# Minibinder design against a Hymenobacter STAS/SEC14 domain-containing protein

Target sequence: MCSDELEYIREVPGLKVSYDQTNQWLYADWYGEHTPESSAVACQLMLEVAQERRCAKILNDNSNITHSTARITDVGWQWMRDIYASGVYYFVWVSPTSAMDEQMRENALRSSGRPFVVTFPDLASACSWLLRQVVSKEQVGE

Starting binder: MPEIKITKEEARELFDKFFKKYAGLDADDPDFKDARKVFDKVIDENPDDEVDIYDTLNLLIFLYVMLFPQ

Computed backbone of the complex, before any changes:
């Protein structure tokens, strides 16, 4: 965890969403077992919070998931577009099995940025990277 | 960002090169097949004959991230 001061916002089974007051981003703590149904409910919660708080950054932590039968594909793509429309420009995904290297992250920053998506295998690296990202309309290329 | 258009066929070729290079996957892998289904659906739903290269890259990166959900 990058910050000791998390403001609790809302929770559904399998996902707790908090606001990191120091770093001014949303922290999404996915935990336990997930199905397509529970994942859809959790994704809807994240979208609602993103719409309410209008944060430019989300730290999406999958490291506490123990098992998942959810495969977020085409529905996940539209959800990510909706997240971007809520004002989120940087979406960092903590996934212990991530193989994304620095070159791939650089390629992600060259994309259309709807939003910019990168992964890290550990929370500390994800936090350090997200801290360094600057938010402005010029930098998101719209 | 100015739009730079490629054909849908070029976008599908980019998919193959991207996943081979960054994921080391071929067409026999179930994860490749799952990612390809979503990619083709999104590309084919576009009403134009061509697609934006940067939007294509954004989709490829998203699908790559989805291969490592845990």
């Amino acid at each position: 965890m990058c910050s000791d001061e998390l403001e609790y916002i809302r929770e559904v089974p399998g996902l707790k969403v908090s606001y990191d007051q120091t770093n001014q981003w949303l922290y999404a703590d996915w935990y336990g077992e997930h199905t397509p149904e529970s994942s859809a409910v959790a994704c809807q919660l994240m979208l609602e919070v993103a719409q309410e708080r209008r944060c430019a950054k989300i730290l999406n932590d999958n490291s506490n998931i123990t098992h998942s039968t959810a495969r977020i594909t085409d529905v996940g793509w539209q959800w990510m577009r909706d997240i971007y429309a809520s004002g989120v420009y940087y979406f960092v995904w903590v996934s212990p099995t991530s193989a994304m290297d620095e070159q791939m992250r650089e390629n992600a920053l060259r994309s259309s940025g709807r939003p910019f998506v990168v992964t890290f295998p550990d929370l500390a690296s994800a936090c350090s990277w997200l801290l360094r990202q600057v938010v402005s309309k010029e930098q998101v290329g719209e | 960002m100015p739009e730079i258009k490629i054909t849908k066929e070029e976008a599908r070729e980019l998919f193959d090169k991207f996943f081979k290079k960054y994921a080391g996957l071929d067409a026999d892998d179930p994860d490749f097949k799952d990612a390809r289904k979503v990619f083709d659906k999104v590309i084919d739903e576009n009403p134009d004959d061509e697609v934006d290269i940067y939007d294509t890259l954004n989709l490829l990166i998203f699908l790559y991230v989805m291969l490592f959900p845990q």

All structures and binding effects here are predictions, which only experiments could confirm.

## Candidate 1: N58Q+I61V

Computed binding goes down with N58Q+I61V. In the binder's third helix, Asn58 hydrogen-bonds to the backbone of target Pro115, whereas the longer Gln58 only grazes that area. The smaller Val61 trades target Ala108 for Met100 and Val117. Either edit could be responsible.

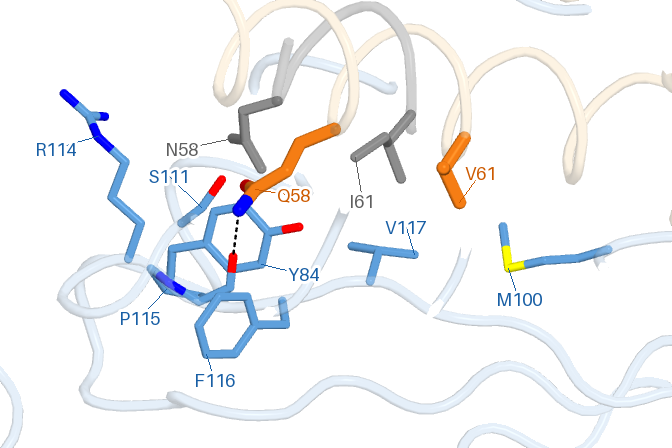
N58Q+I61V near target Met100, Pro115 and Val117, with old side chains gray, new ones orange and target residues blue. Dashes in these pictures mark polar contacts in a single prediction; the text follows the consensus of the predictions, so the two can differ.

## Candidate 2: F18L+Q70E

F18L+Q70E sends computed binding sharply down. Phe18, in the first helix, normally rests on target Met104, while the terminal Gln70 touches target Ile65. The candidate has no reliable pose, so the lost ring and added charge cannot be assessed separately.

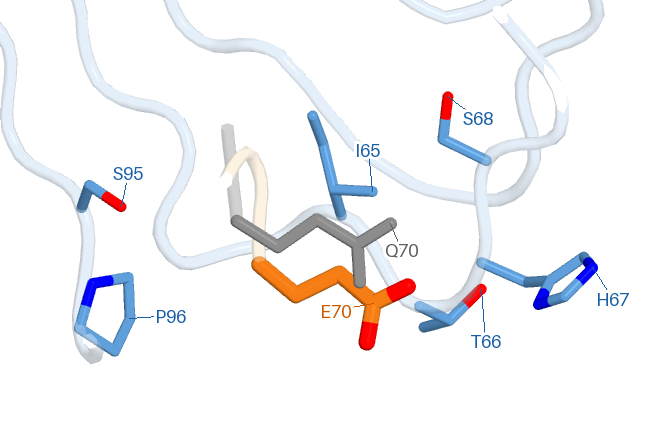
Q70E beside target Ile65, Ser68 and Ser95.

## Candidate 3: M66V

With M66V, computed binding goes down and the placement becomes uncertain. Met66, in the third helix, lies against target Ile72 and Trp93. Short, branched valine probably lacks the reach to do the same.

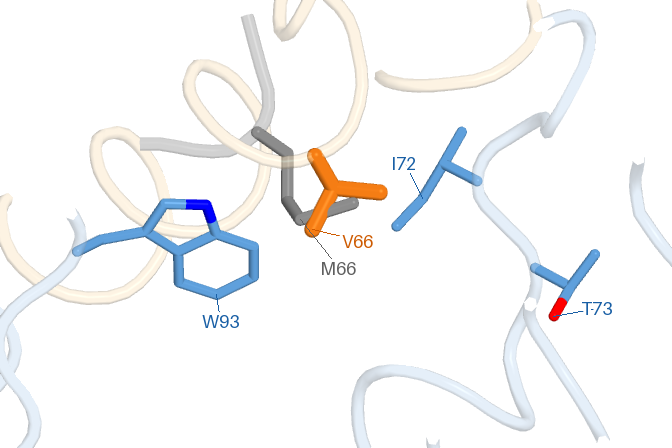
M66V with target Ile72, Thr73 and Trp93.

## Candidate 4: K41R

K41R lowers computed binding. Both side chains reach from the second helix to form a salt bridge with target Asp74, so the local contacts offer no explanation. Farther away, binder Asp55 loses its salt bridge to target Arg114.

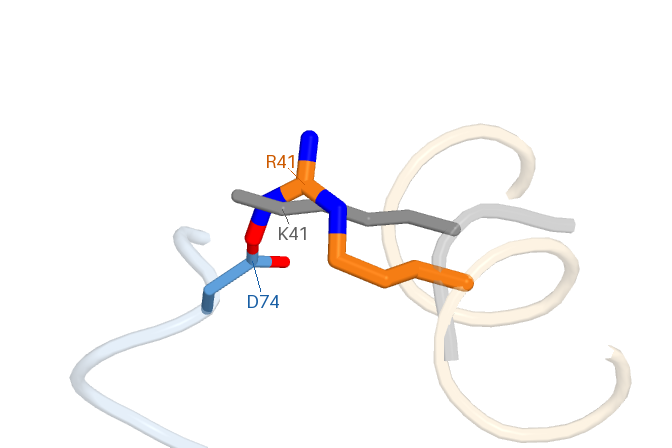
K41R next to target Asp74.

## Candidate 5: D31A+V38I

Computed binding goes down for D31A+V38I. Alanine removes the second helix's salt bridge from Asp31 to target Arg71, and isoleucine adds bulk where Val38 meets target Thr73 and Asp74. No dependable pose emerges to show which matters.

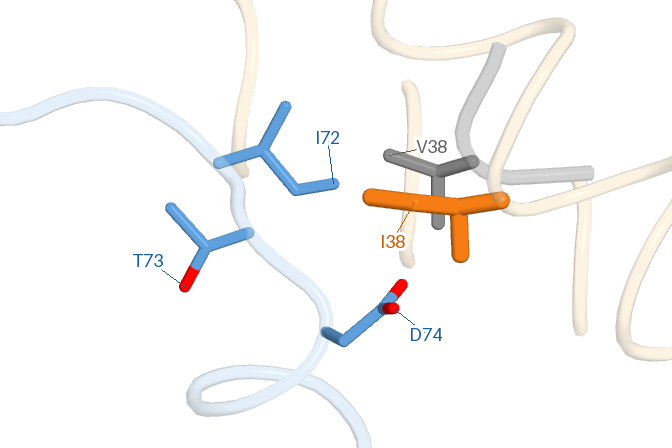
V38I near target Ile72, Thr73 and Asp74.

## Candidate 6: N58Q+V65A

N58Q+V65A makes computed binding go up. Gln58 now leans on target Ser111 and hydrogen-bonds to the backbone of Val117 instead of Pro115. Ala65 keeps valine's contact with target Trp93 but gives up Val117 and Thr119. Since N58Q also appeared in Candidate 1, its partner seems to matter: alanine may let the third helix settle differently. This becomes the baseline.

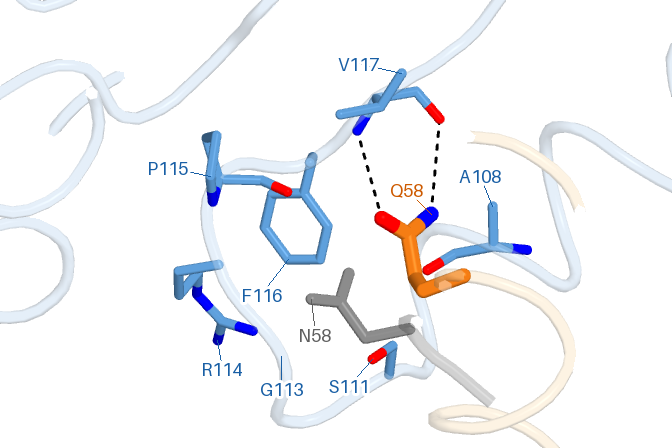
N58Q among target Ser111, Pro115 and Val117.

## Candidate 7: V38T+M66R

Computed binding goes far down with V38T+M66R. Val38 had covered target Ile72, Thr73 and Asp74, but Thr38 holds no lasting contact. Arg66 hydrogen-bonds to the Ile72 backbone yet leaves target Trp93. Both edits add polarity where nonpolar packing is probably preferred.

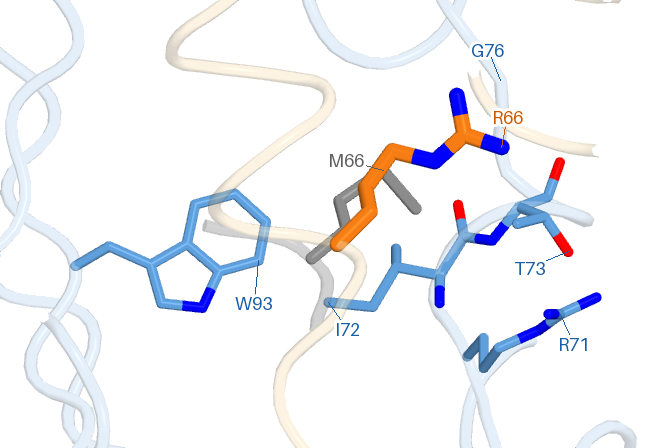
M66R near target Ile72 and Trp93.

## Candidate 8: F18Y

F18Y brings computed binding down. Phe18 sits against target Met104, while Tyr18 finds no stable partner. The added hydroxyl may be hard to accommodate beside this nonpolar side chain.

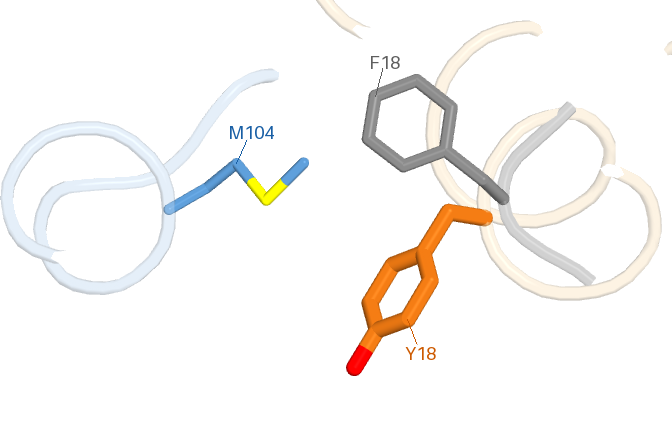
F18Y beside target Met104.

## Candidate 9: I61W

Under I61W, computed binding goes down. Ile61 nestles among target Met100, Met104, Ala108 and Val117. Tryptophan loses Val117, the binder shifts, and its Phe18 leaves Met104. The large ring probably overfills this hydrophobic site.

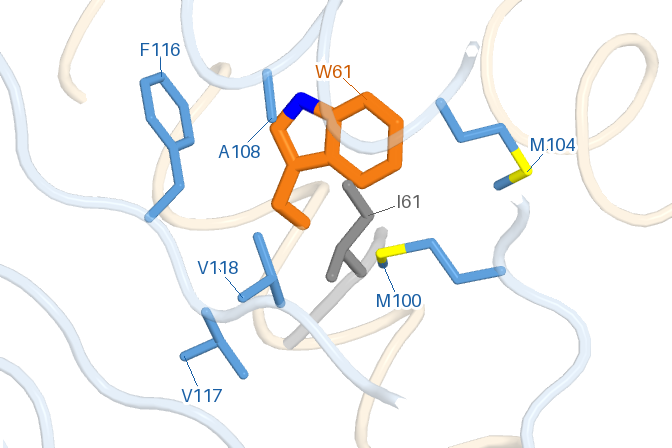
I61W among target Met100, Met104, Ala108 and Val117.

## Candidate 10: Y54W+Q58L

Y54W+Q58L drives computed binding steeply down. In the third helix, Trp54 keeps tyrosine's packing but loses its hydrogen bond to target Arg110. Leu58 touches target Trp77, Arg114 and Val117 but cannot reproduce glutamine's bond to the Val117 backbone. The added hydrophobic surface appears a poor substitute for these polar links.

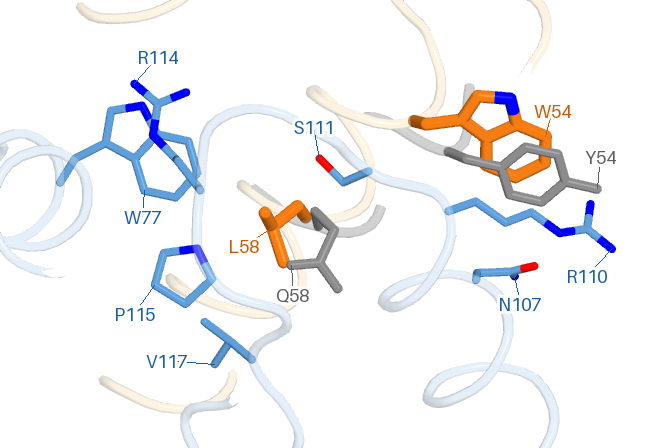
Y54W+Q58L with target Trp77, Arg110 and Val117.

## Candidate 11: M1N

Computed binding goes up with M1N. At the binder's N-terminus, Met1 has no consistent target contact, whereas Asn1 rests against target Arg110. A small polar residue plausibly suits this charged neighbor. The backbone of binder Pro30 also gains a hydrogen bond to target Arg71. M1N joins the baseline.

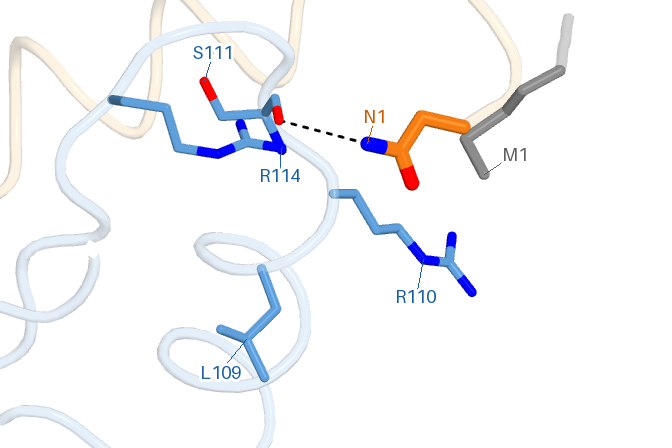
M1N near target Arg110, with the old binder overlaid on the new pose.

## Candidate 12: Y22F+F68M

For Y22F+F68M, computed binding goes down. Without its hydroxyl, the first helix's residue 22 loses a hydrogen bond to target Asp101, along with packing on Met100. Near the C-terminus, Met68 moves from phenylalanine's partners, target Ile65, Ser68 and Ala70, toward Ser95, Ser98 and Thr119. Either change may contribute.

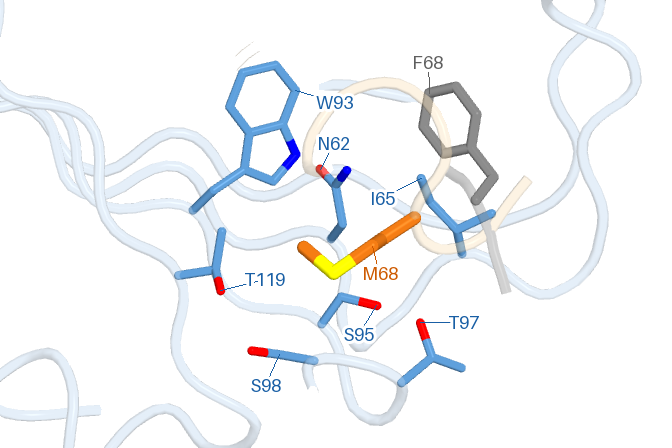
F68M near target Ile65, Ser95, Ser98 and Thr119.

## Candidate 13: V38Q

V38Q takes computed binding sharply down. Glutamine hydrogen-bonds to the backbone of target Thr73 but abandons valine's contacts with Ile72 and Asp74. Compact nonpolar packing seems more valuable here than the new bond.

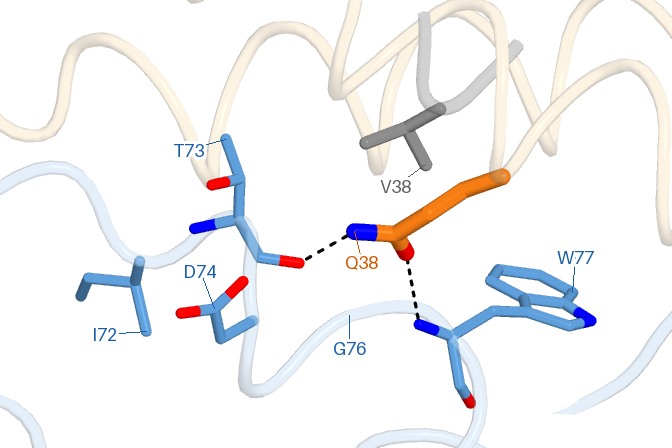
V38Q beside target Ile72, Thr73 and Asp74.

## Candidate 14: L57Y+P69Q

With L57Y+P69Q, computed binding goes up. In the third helix, Tyr57 keeps leucine's partners, target Met104 and Asn107. Pro69 only skimmed the target, but Gln69 lies against target Trp30 and hydrogen-bonds to Asn60, Asn62 and Trp93. Its amide can both donate and accept hydrogen bonds, making it the likelier contributor, though neither edit is tested alone. Both enter the baseline.

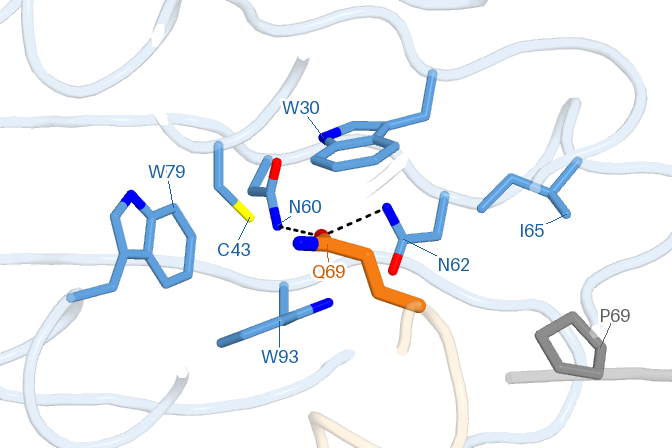
P69Q among target Trp30, Asn60, Asn62 and Trp93, with the old binder overlaid on the new pose.

## Candidate 15: F62R

Computed binding goes far down after F62R, and no trustworthy pose remains. From the middle of the third helix, Phe62 contacts target Gly76, Trp77, Met80 and Trp93. Burying a charge in this hydrophobic patch is probably costly.

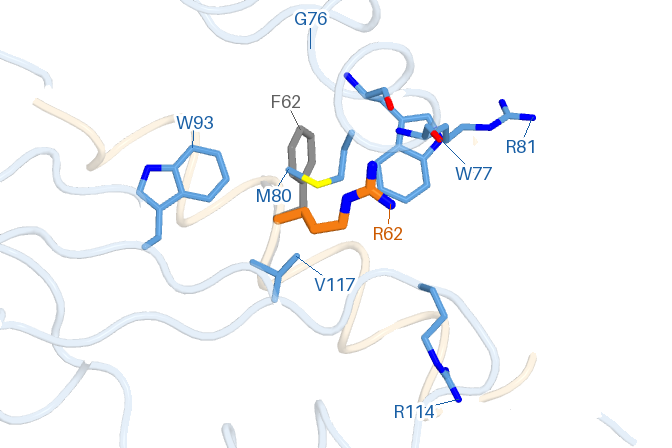
F62R near target Trp77, Met80 and Trp93, with the variant overlaid on the earlier pose.

## Candidate 16: I61Q

I61Q pushes computed binding steeply down. Glutamine reaches the backbone of target Thr119 but surrenders isoleucine's packing on Met104, Ala108 and Val117. As at position 38, a new hydrogen bond apparently cannot repay lost nonpolar contact.

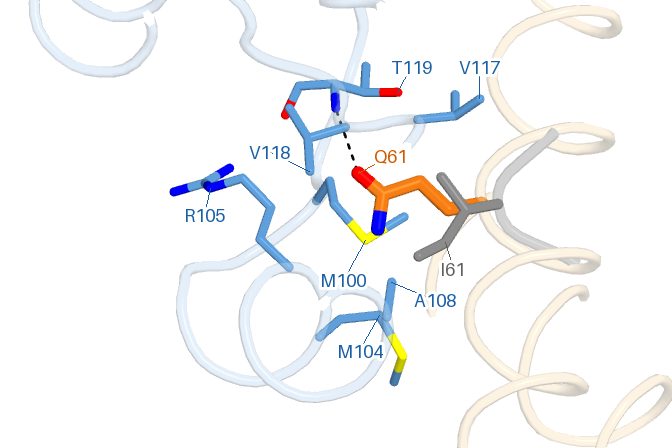
I61Q among target Met104, Ala108, Val117 and Thr119.

## Candidate 17: D31Q+I61W

D31Q+I61W sends computed binding far down. Asp31 now only brushes target Ile72, and Gln31 has no persistent contact. Trp61 hydrogen-bonds to target Ser111 but again loses Val117 as the binder shifts. This echoes Candidate 9, although D31Q may add to the cost.

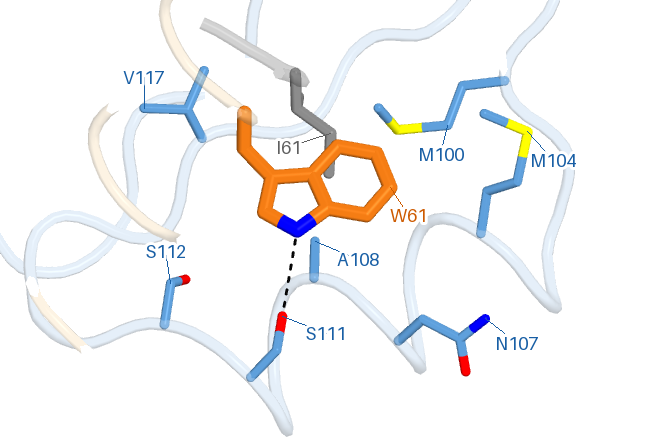
I61W near target Met104, Ser111 and Val117.

## Candidate 18: D31Q+Q69M

Computed binding goes sharply down with D31Q+Q69M. Gln31 again stays clear of the target. Met69 still touches target Trp93 but loses glutamine's hydrogen bonds to Asn60, Asn62 and Trp93. This suggests that the amide matters, though D31Q is never tested alone.

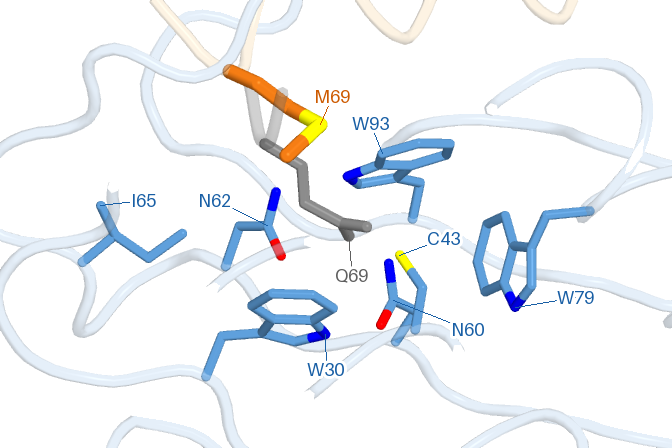
Q69M among target Asn60, Asn62 and Trp93.

## The final design

Candidate 14 is the best overall, carrying M1N, L57Y, N58Q, V65A and P69Q. Its computed binding is far above that of the starting binder, and its interface is predicted with confidence.

Final sequence: NPEIKITKEEARELFDKFFKKYAGLDADDPDFKDARKVFDKVIDENPDDEVDIYDTYQLLIFLYAMLFQQ

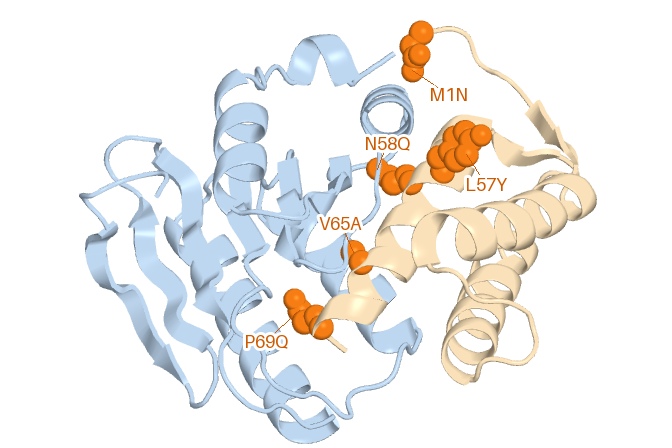
The final complex, with the target pale blue, the binder pale orange and side chains that differ from the start as orange spheres.

## What this target wants from a binder

The predictions favor a well-fitted hydrophobic core on the binder's third helix: medium-sized Ile61 against target Met100, Met104, Ala108 and Val117, aromatic Phe62 against Trp77 and Met80, and long Met66 against Ile72 and Trp93, with small Ala65 alongside. From the other helices, Phe18 covers target Met104 and compact Val38 covers Ile72 through Asp74.

Around this core, they favor polar groups with specific partners. Binder Gln69 meets target Asn60, Asn62 and Trp93, Gln58 meets Ser111 and nearby backbone, Tyr54 and Asn1 meet Arg110, Tyr22 meets Asp101, and Lys41 meets Asp74. Several of these preferences rest on paired edits and are less certain.

The predictions argue against polar or charged replacements at binder positions 18, 38, 61, 62 and 66, a bulky ring at 61, a short side chain at 66, and edits that strip the hydrogen-bonding groups from 22, 54, 58 or 69.